Changing a nanobody against a YolD-like family protein

The target was a YolD-like family protein from Oceanobacillus: MNDRGSIKWTAMMLPEHVEYLRKKKKESQKISKPVIDAQQLDYMEQQLQFATINNSSITITYYDDGEMQTTTCQASNIKVTKKHLQLNMDNDTLEFPLNNLLNIESE

The starting nanobody, numbered sequentially along its chain, was: QVQLVESGGGLVQPGGSLRLSCAASGFISKFYYMNWVRQPPGKGLEWVSDINWDGDDKTYVDSVEGRFTIIRDNDKKMVYLQMTSLKTEDTAVYYCAKDNPLRPGVIEIHEGQGTQVTVSS

Folding the sequences together gives this model.
Amino acid sequence: MNDRGSIKWTAMMLPEHVEYLRKKKKESQKISKPVIDAQQLDYMEQQLQFATINNSSITITYYDDGEMQTTTCQASNIKVTKKHLQLNMDNDTLEFPLNNLLNIESE
Amino acid sequence: QVQLVESGGGLVQPGGSLRLSCAASGFISKFYYMNWVRQPPGKGLEWVSDINWDGDDKTYVDSVEGRFTIIRDNDKKMVYLQMTSLKTEDTAVYYCAKDNPLRPGVIEIHEGQGTQVTVSS
Repeated sequence: MNDRGSIKWTAMMLPEHVEYLRKKKKESQKISKPVIDAQQLDYMEQQLQFATINNSSITITYYDDGEMQTTTCQASNIKVTKKHLQLNMDNDTLEFPLNNLLNIESE
Repeated sequence: QVQLVESGGGLVQPGGSLRLSCAASGFISKFYYMNWVRQPPGKGLEWVSDINWDGDDKTYVDSVEGRFTIIRDNDKKMVYLQMTSLKTEDTAVYYCAKDNPLRPGVIEIHEGQGTQVTVSS
């Protein structure tokens, strides 16, 4: 039977220190931006060409503040400028630097 | 494989107007910017203008700003350069070219002849 209320005192001796350690752990888990080689660039260009012709769904992977992020949209909702990729979604517009693009995968 | 064919050049007086056309065959993805570059007599290539797929990101070299308009028609696979207020220094062979912003600094000029624009009185 698990009715040990007095254990709470020992756990509460770490409150703000535990939160600080969690923040430090999260920051240490950030990665640097991956380097994209020429083969990966060729692959992404091919995938975007395929998805554009077929107006298919694509999955985009991009780097943001130490993490890789993934989102899915229709090829028709993508806009490319010299510096940014913009995804126009029903709720929002997602925009990130073009040099943070890591992968494009068509369905 | 993409082929780009320029046309619409000719002889025109200063202050005149011309519209250049670039017909694309094959596939050009929405990532590609289309460009106009030109080669004046006895000189190297000069970049003139570019345009993205949607037509809302356009730039021009300073010397043609306000006089030239780049236009892209994706349904017809055409790019145009509407030139007005032409000057003798606009005399050149004009080429269209594509570039991929994912590979900055690489502008692809295909084996087209270009189209000659001559501005002379």

All structures and binding effects described here were computed, not measured.

Round 1 changed the binder's Y to S at position 33. The tyrosine had rested against target T81 and K82 and hydrogen-bonded to the K82 backbone. According to the prediction, the variant bound worse than its parent, the best design so far. It had no reliable placement on the target, perhaps because serine was too short to replace the ring.

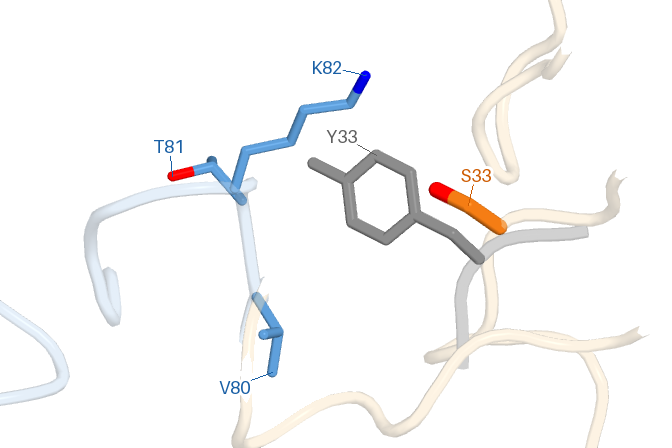
Y to S at position 33, with the old side chain gray, the new one orange and target V80, T81 and K82 blue. In every panel, a dashed line is a polar contact in that particular model; only those that persist from model to model count as bonds in the text.

Round 2 changed Y to N at position 33, replacing the same contacts with target T81 and K82. This appeared to impair predicted binding. The placement was again uncertain, suggesting that a small amide could not stand in for tyrosine either.

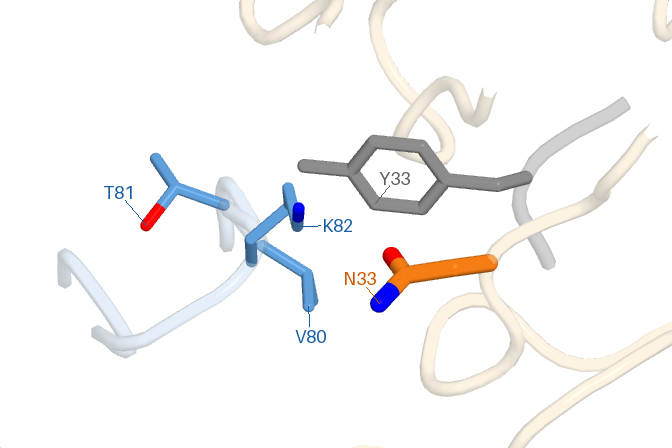
Y to N at position 33, beside target V80, T81 and K82.

Round 3 changed F to E at position 31, where the ring had touched target L48 and V80. With glutamate swapped in, predicted binding ended up about the same, and the parent stayed. E31 kept both contacts, possibly through its methylene groups, although binder D54 and P101 lost their packing against target K79 and L98.

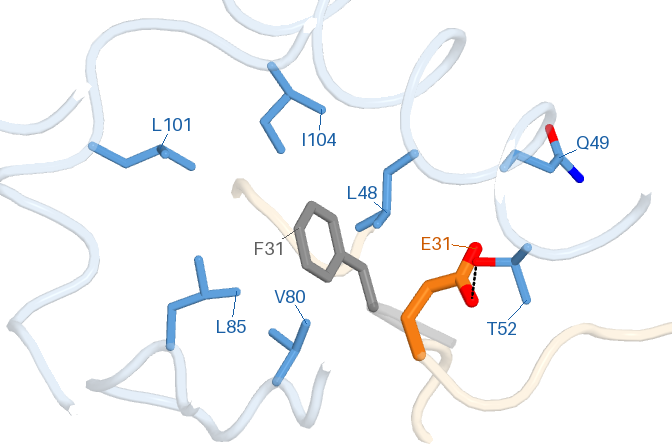
F to E at position 31, near target L48 and V80.

Round 4 changed K to F at position 30, F to L at 31 and D to L at 57. K30 had touched target T52 and hydrogen-bonded to the I78 backbone, F31 had met target L48 and V80, and D57 had grazed target T81 and K82. Computed against the parent, the outcome was strongly negative. No dependable complex emerged, and no single change could be blamed.

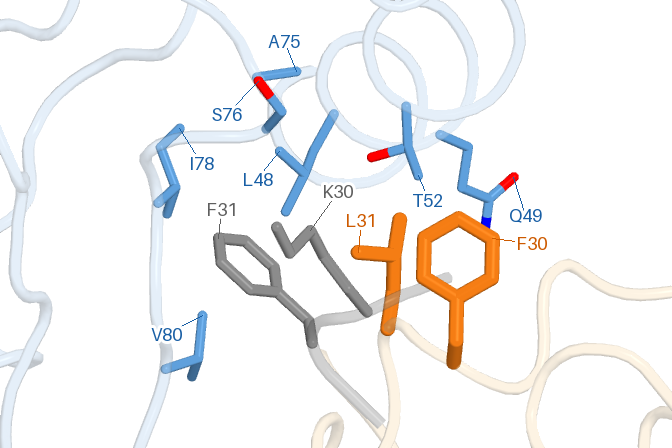
K to F at position 30 and F to L at 31, overlaid on the parent's pose near target L48, T52, I78 and V80.

Round 5 changed Y to D at position 32, whose tyrosine had packed against and hydrogen-bonded to target E45. The variant was predicted to be a far stronger binder and became the parent. D32 lay near the like-charged E45, normally a penalty, so its own contacts did not explain the gain. The binder shifted, however: F27 left target I53 for E45 and Q46, and binder S29 gained a hydrogen bond to E45. Removing the bulky ring may have allowed a better overall fit.

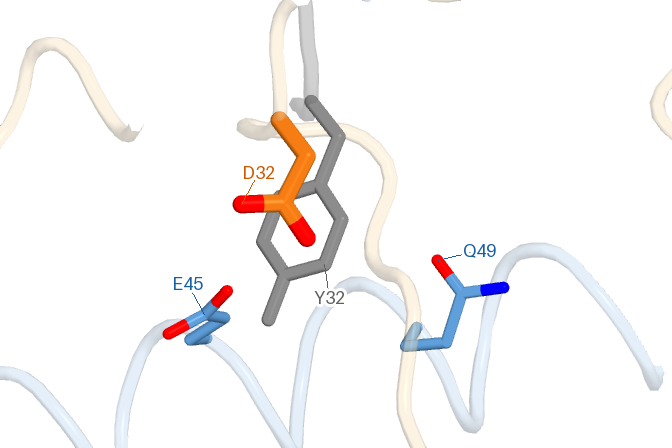
Y to D at position 32, beside target E45 and Q49.

Round 6 changed F to Y at position 31, which now lay among target E45, L48, V80, L101 and I104. The prediction classed the change as affinity-reducing. Y31 kept L48 and V80 and hydrogen-bonded to target T52, but the contacts F27 and S29 had just gained disappeared. Accommodating a hydroxyl may have drawn the ring away from part of this largely hydrophobic patch.

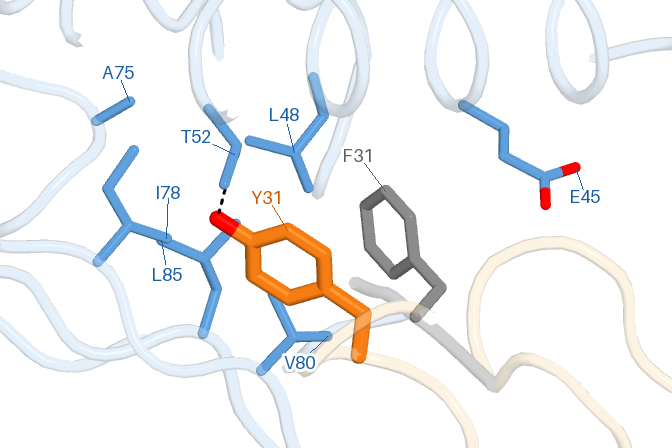
F to Y at position 31, near target L48, T52 and V80.

Round 7 changed K to V at position 30, Y to L at 33 and P to Y at 101. On the target, the lysine had touched L48 and T52 and made backbone-mediated hydrogen bonds with Q49, A75 and I78; the tyrosine had met T81 and K82, and the proline K82 and L98. According to the prediction, the variant bound worse than the parent. Y101 spread onto target V80 and T81, but V30 made no hydrogen bonds to the target and L33 no lasting contact. The losses plausibly outweighed the added packing.

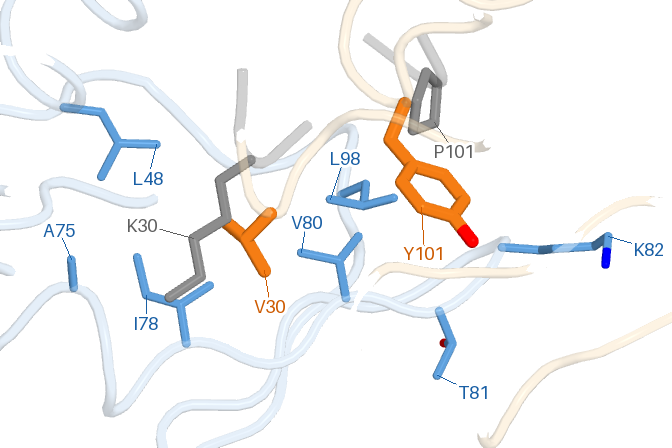
K to V at position 30 and P to Y at 101, near target I78, V80, K82 and L98.

Round 8 changed R to N at position 103. The arginine had leaned on target L41 and formed salt bridges with D42 and E45. The change appeared to impair predicted binding severely. The binder shifted and N103 kept only L41, probably because a short, neutral amide could not replace a long cation beside these acids.

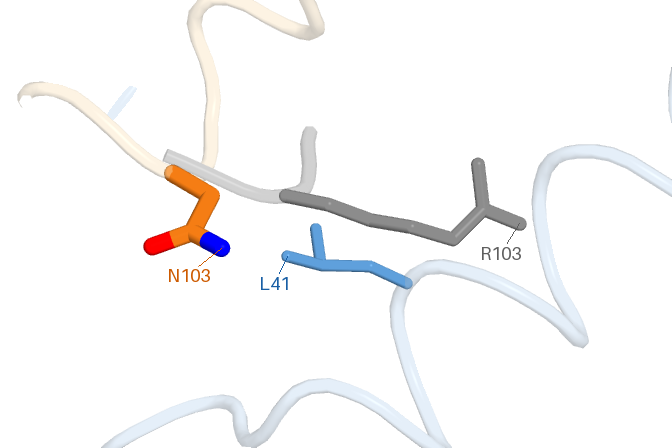
R to N at position 103 beside target L41, with the parent overlaid on the new pose.

Round 9 changed W to Y at position 53 and I to M at 107. W53 had only brushed target Q49, and I107 had no stable contact. With both swapped in, the design was predicted to bind much like the parent, which was retained. Neither new residue engaged the target steadily. The F27 and S29 contacts gained in round 5 vanished, suggesting that they alone did not explain that improvement.

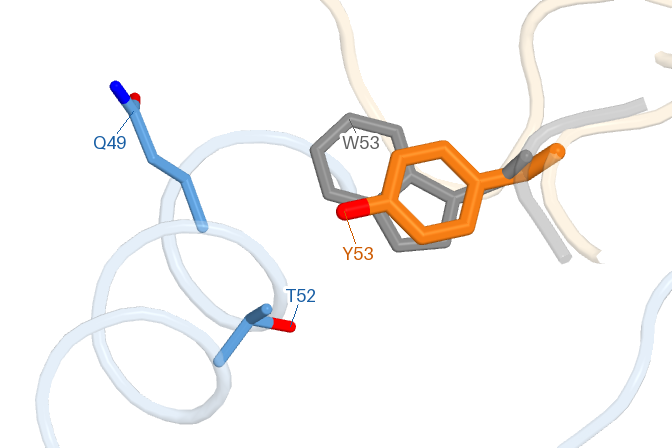
W to Y at position 53, near target Q49 and T52.

Round 10 changed F to H at position 31, P to Q at 101 and L to V at 102. The old residues had touched, respectively, the target's patch around L48, its K82 and L98, and its L41. Against the parent, the computed outcome was strongly negative. The binder could not be placed reliably; more polar or shorter side chains may have suited these mostly nonpolar partners poorly.

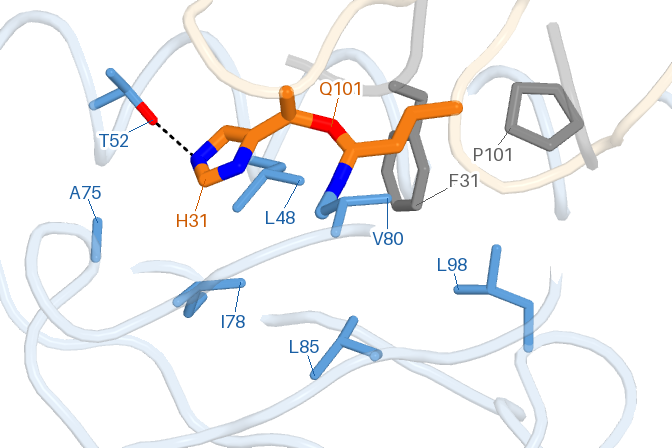
F to H at position 31 and P to Q at 101, near target L48, V80 and L98.

Round 11 changed D to Y at position 54, D to S at 57 and R to E at 103. The aspartates had skimmed the target between I78 and K82, while R103 had paired with target D42 and E45. The variant was predicted to be a far weaker binder. No trustworthy pose emerged. Repulsion between E103 and the target's acids was a likely contributor, though it was not tested alone.

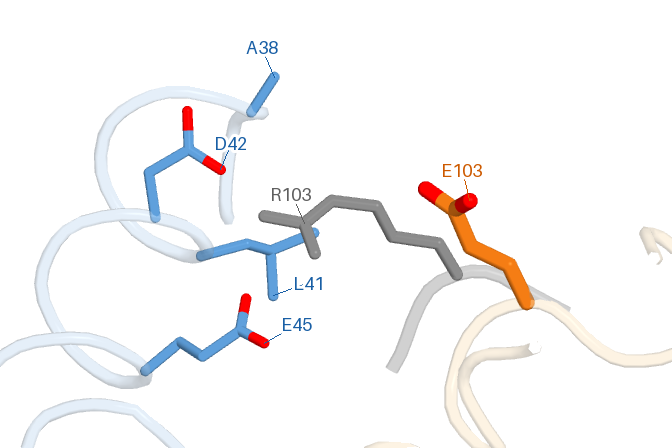
R to E at position 103, overlaid on the parent's pose near target L41, D42 and E45.

Round 12 changed F to Y at position 31, D to Y at 57 and T to S at 59. F31 had occupied the target's hydrophobic patch, and both others had grazed target K82. The prediction classed the combination as affinity-reducing. Y57 gained packing against target K79 and T81 and a hydrogen bond to Q86, but the binder shifted and its F27 lost target E45, Q46 and Q49. Y31 behaved as in round 6 and may have carried the same cost.

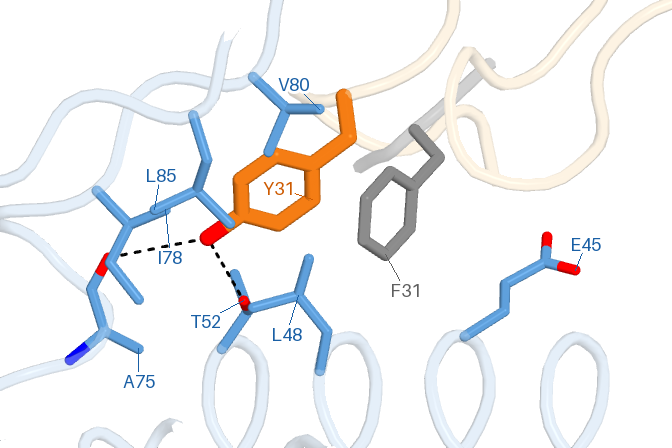
F to Y at position 31, among target E45, L48, T52 and V80.

Round 13 changed M to I at position 34, P to V at 101 and I to K at 107. Only P101 had made steady contact, with target K82 and L98. According to the prediction, the variant bound better, and it became the parent. V101 kept the same partners, while I34 and K107 found none, so the contacts did not reveal which change helped or why.

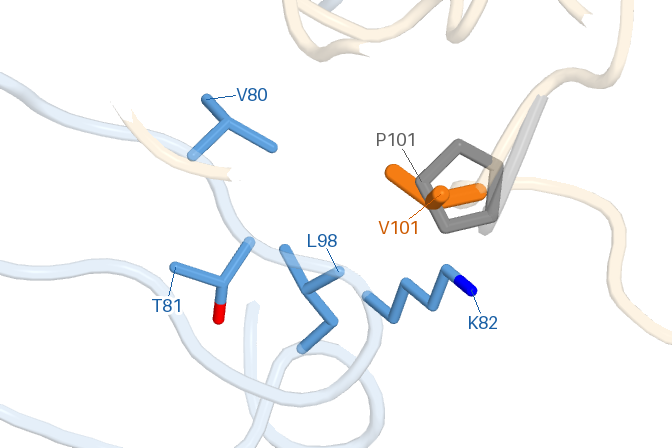
P to V at position 101, near target K82 and L98.

Round 14 changed F to H at position 27, D to K at 50 and R to Y at 103. F27 had lain along target E45, Q46 and Q49; D50 had paired with target K82, and R103 with target D42 and E45. The changes appeared to impair predicted binding greatly. The pose was uncertain, plausibly because the charges behind those salt bridges were removed or reversed.

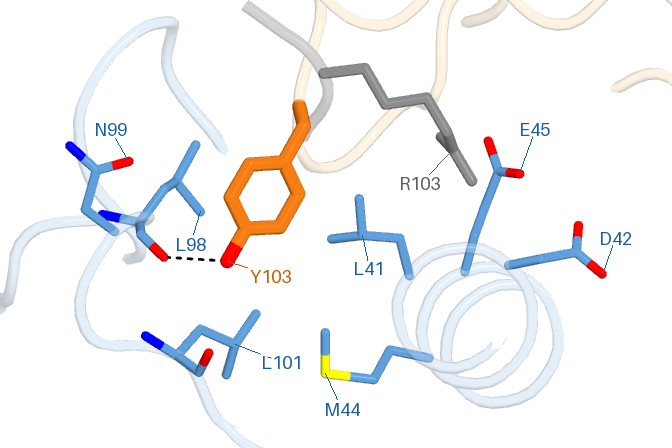
R to Y at position 103, near target L41, D42 and E45.

Round 15 changed Y to D at position 33, where the tyrosine had still held target T81 and K82. With aspartate swapped in, the design ended up a far weaker predicted binder. D33 formed a salt bridge with K82 but lost the packing and backbone hydrogen bond. Together with the serine and asparagine results, this suggested that tyrosine's bulk and reach mattered more than complementary charge.

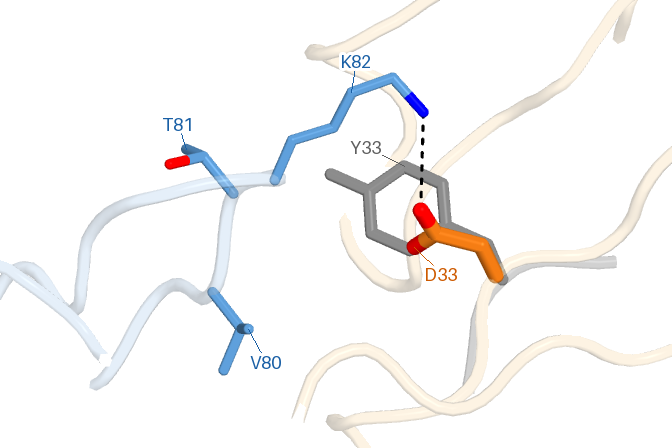
Y to D at position 33, beside target V80, T81 and K82.

Round 16 changed R to L at position 103, replacing the partner of target L41, D42 and E45. Computed against the parent, the outcome was negative. L103 kept L41 but lost the salt bridges. The penalty was milder than asparagine's, perhaps because leucine suited L41 better, although the parents differed.

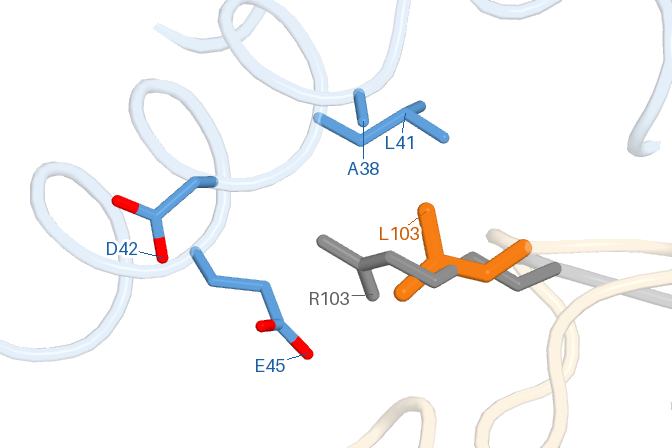
R to L at position 103, near target L41, D42 and E45.

Round 17 changed D to E at position 54 and D to N at 57, both in glancing contact with the target between I78 and K82. The variant was predicted to be a stronger binder and became the parent. E54 only brushed target I78 and K79, and N57 had no steady partner. Binder F31 lost target I104, and Y33 its hydrogen bond to target K82, so the contacts left the gain unexplained.

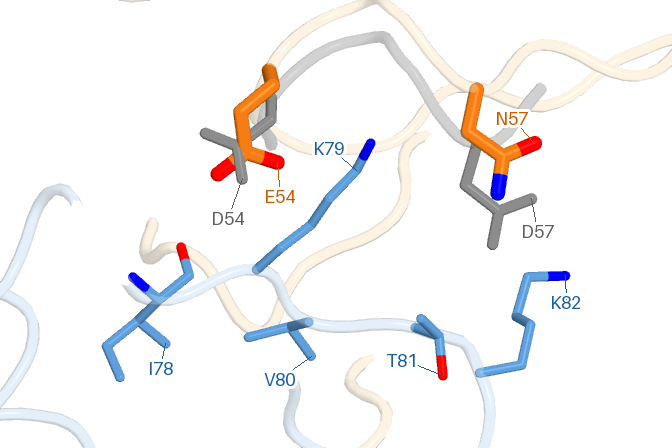
D to E at position 54 and D to N at 57, along target I78 to K82.

Round 18 changed F to L at position 27, E to T at 54 and N to S at 100. F27 had covered target E45, Q46 and Q49, E54 had skimmed target I78 and K79, and N100 had hydrogen-bonded to target E45. The prediction classed the set as strongly affinity-reducing. No reliable complex was obtained; the smaller side chains may have fallen short of the target's helix.

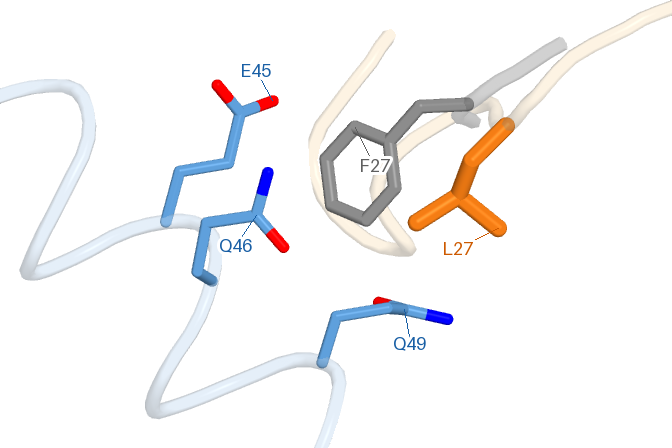
F to L at position 27, overlaid on the parent's pose beside target E45, Q46 and Q49.

Round 19 changed F to N at position 27, F to I at 31 and W to A at 53. F27 had lain along that helix, F31 had touched target E45, L48, V80 and L98, and W53 had grazed target Q49 and T52. According to the prediction, the variant bound far worse than the parent. Its placement was uncertain, possibly because so much aromatic surface was removed at once.

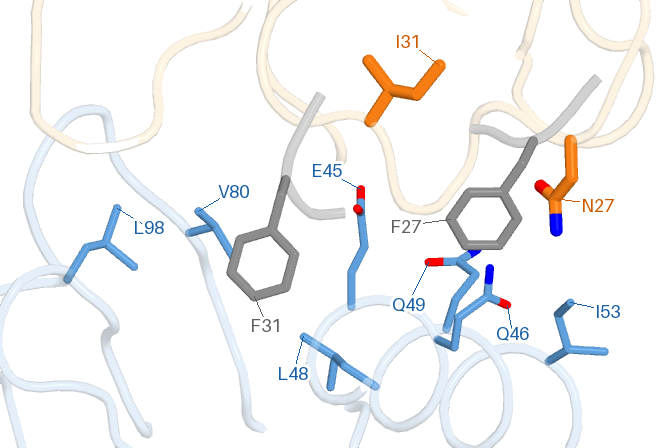
F to N at position 27 and F to I at 31, overlaid on the parent's pose near target E45, L48, Q49 and V80.

The best design came from round 17. It carried Y to D at position 32, M to I at 34, D to E at 54, D to N at 57, P to V at 101 and I to K at 107. Its interface was modelled with confidence, and it was predicted to bind far better than the starting nanobody.

Its sequence was: QVQLVESGGGLVQPGGSLRLSCAASGFISKFDYINWVRQPPGKGLEWVSDINWEGDNKTYVDSVEGRFTIIRDNDKKMVYLQMTSLKTEDTAVYYCAKDNVLRPGVKEIHEGQGTQVTVSS

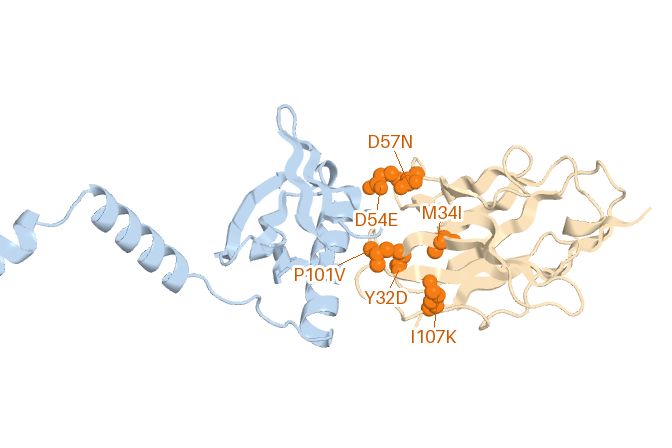
The final complex, with the target pale blue, the binder pale orange and the changed side chains as orange spheres.

The predictions favored a binder that held both the target's helix around E45 and its stretch from I78 to K82. Single changes supported a long, positive arginine at binder position 103, facing target D42 and E45, and a tyrosine at 33, against target T81 and K82. They preferred aspartate to tyrosine at binder position 32, despite the nearby like charge. Position 31 suited a side chain able to pack against target L48 and V80, with phenylalanine and glutamate comparable in the starting design.

Support was less direct for the binder's aromatic F27, hydrogen-bonding K30 and N100, nonpolar V101 and L102, and acidic D50 opposite target K82, since these positions changed only in combinations. Binder S29 and D56, which engaged target E45 and K79 respectively, were never varied. The predictions argued against removing the positive charge at 103, shrinking the side chain at 33, adding a hydroxyl to the ring at 31, or replacing several interface residues at once.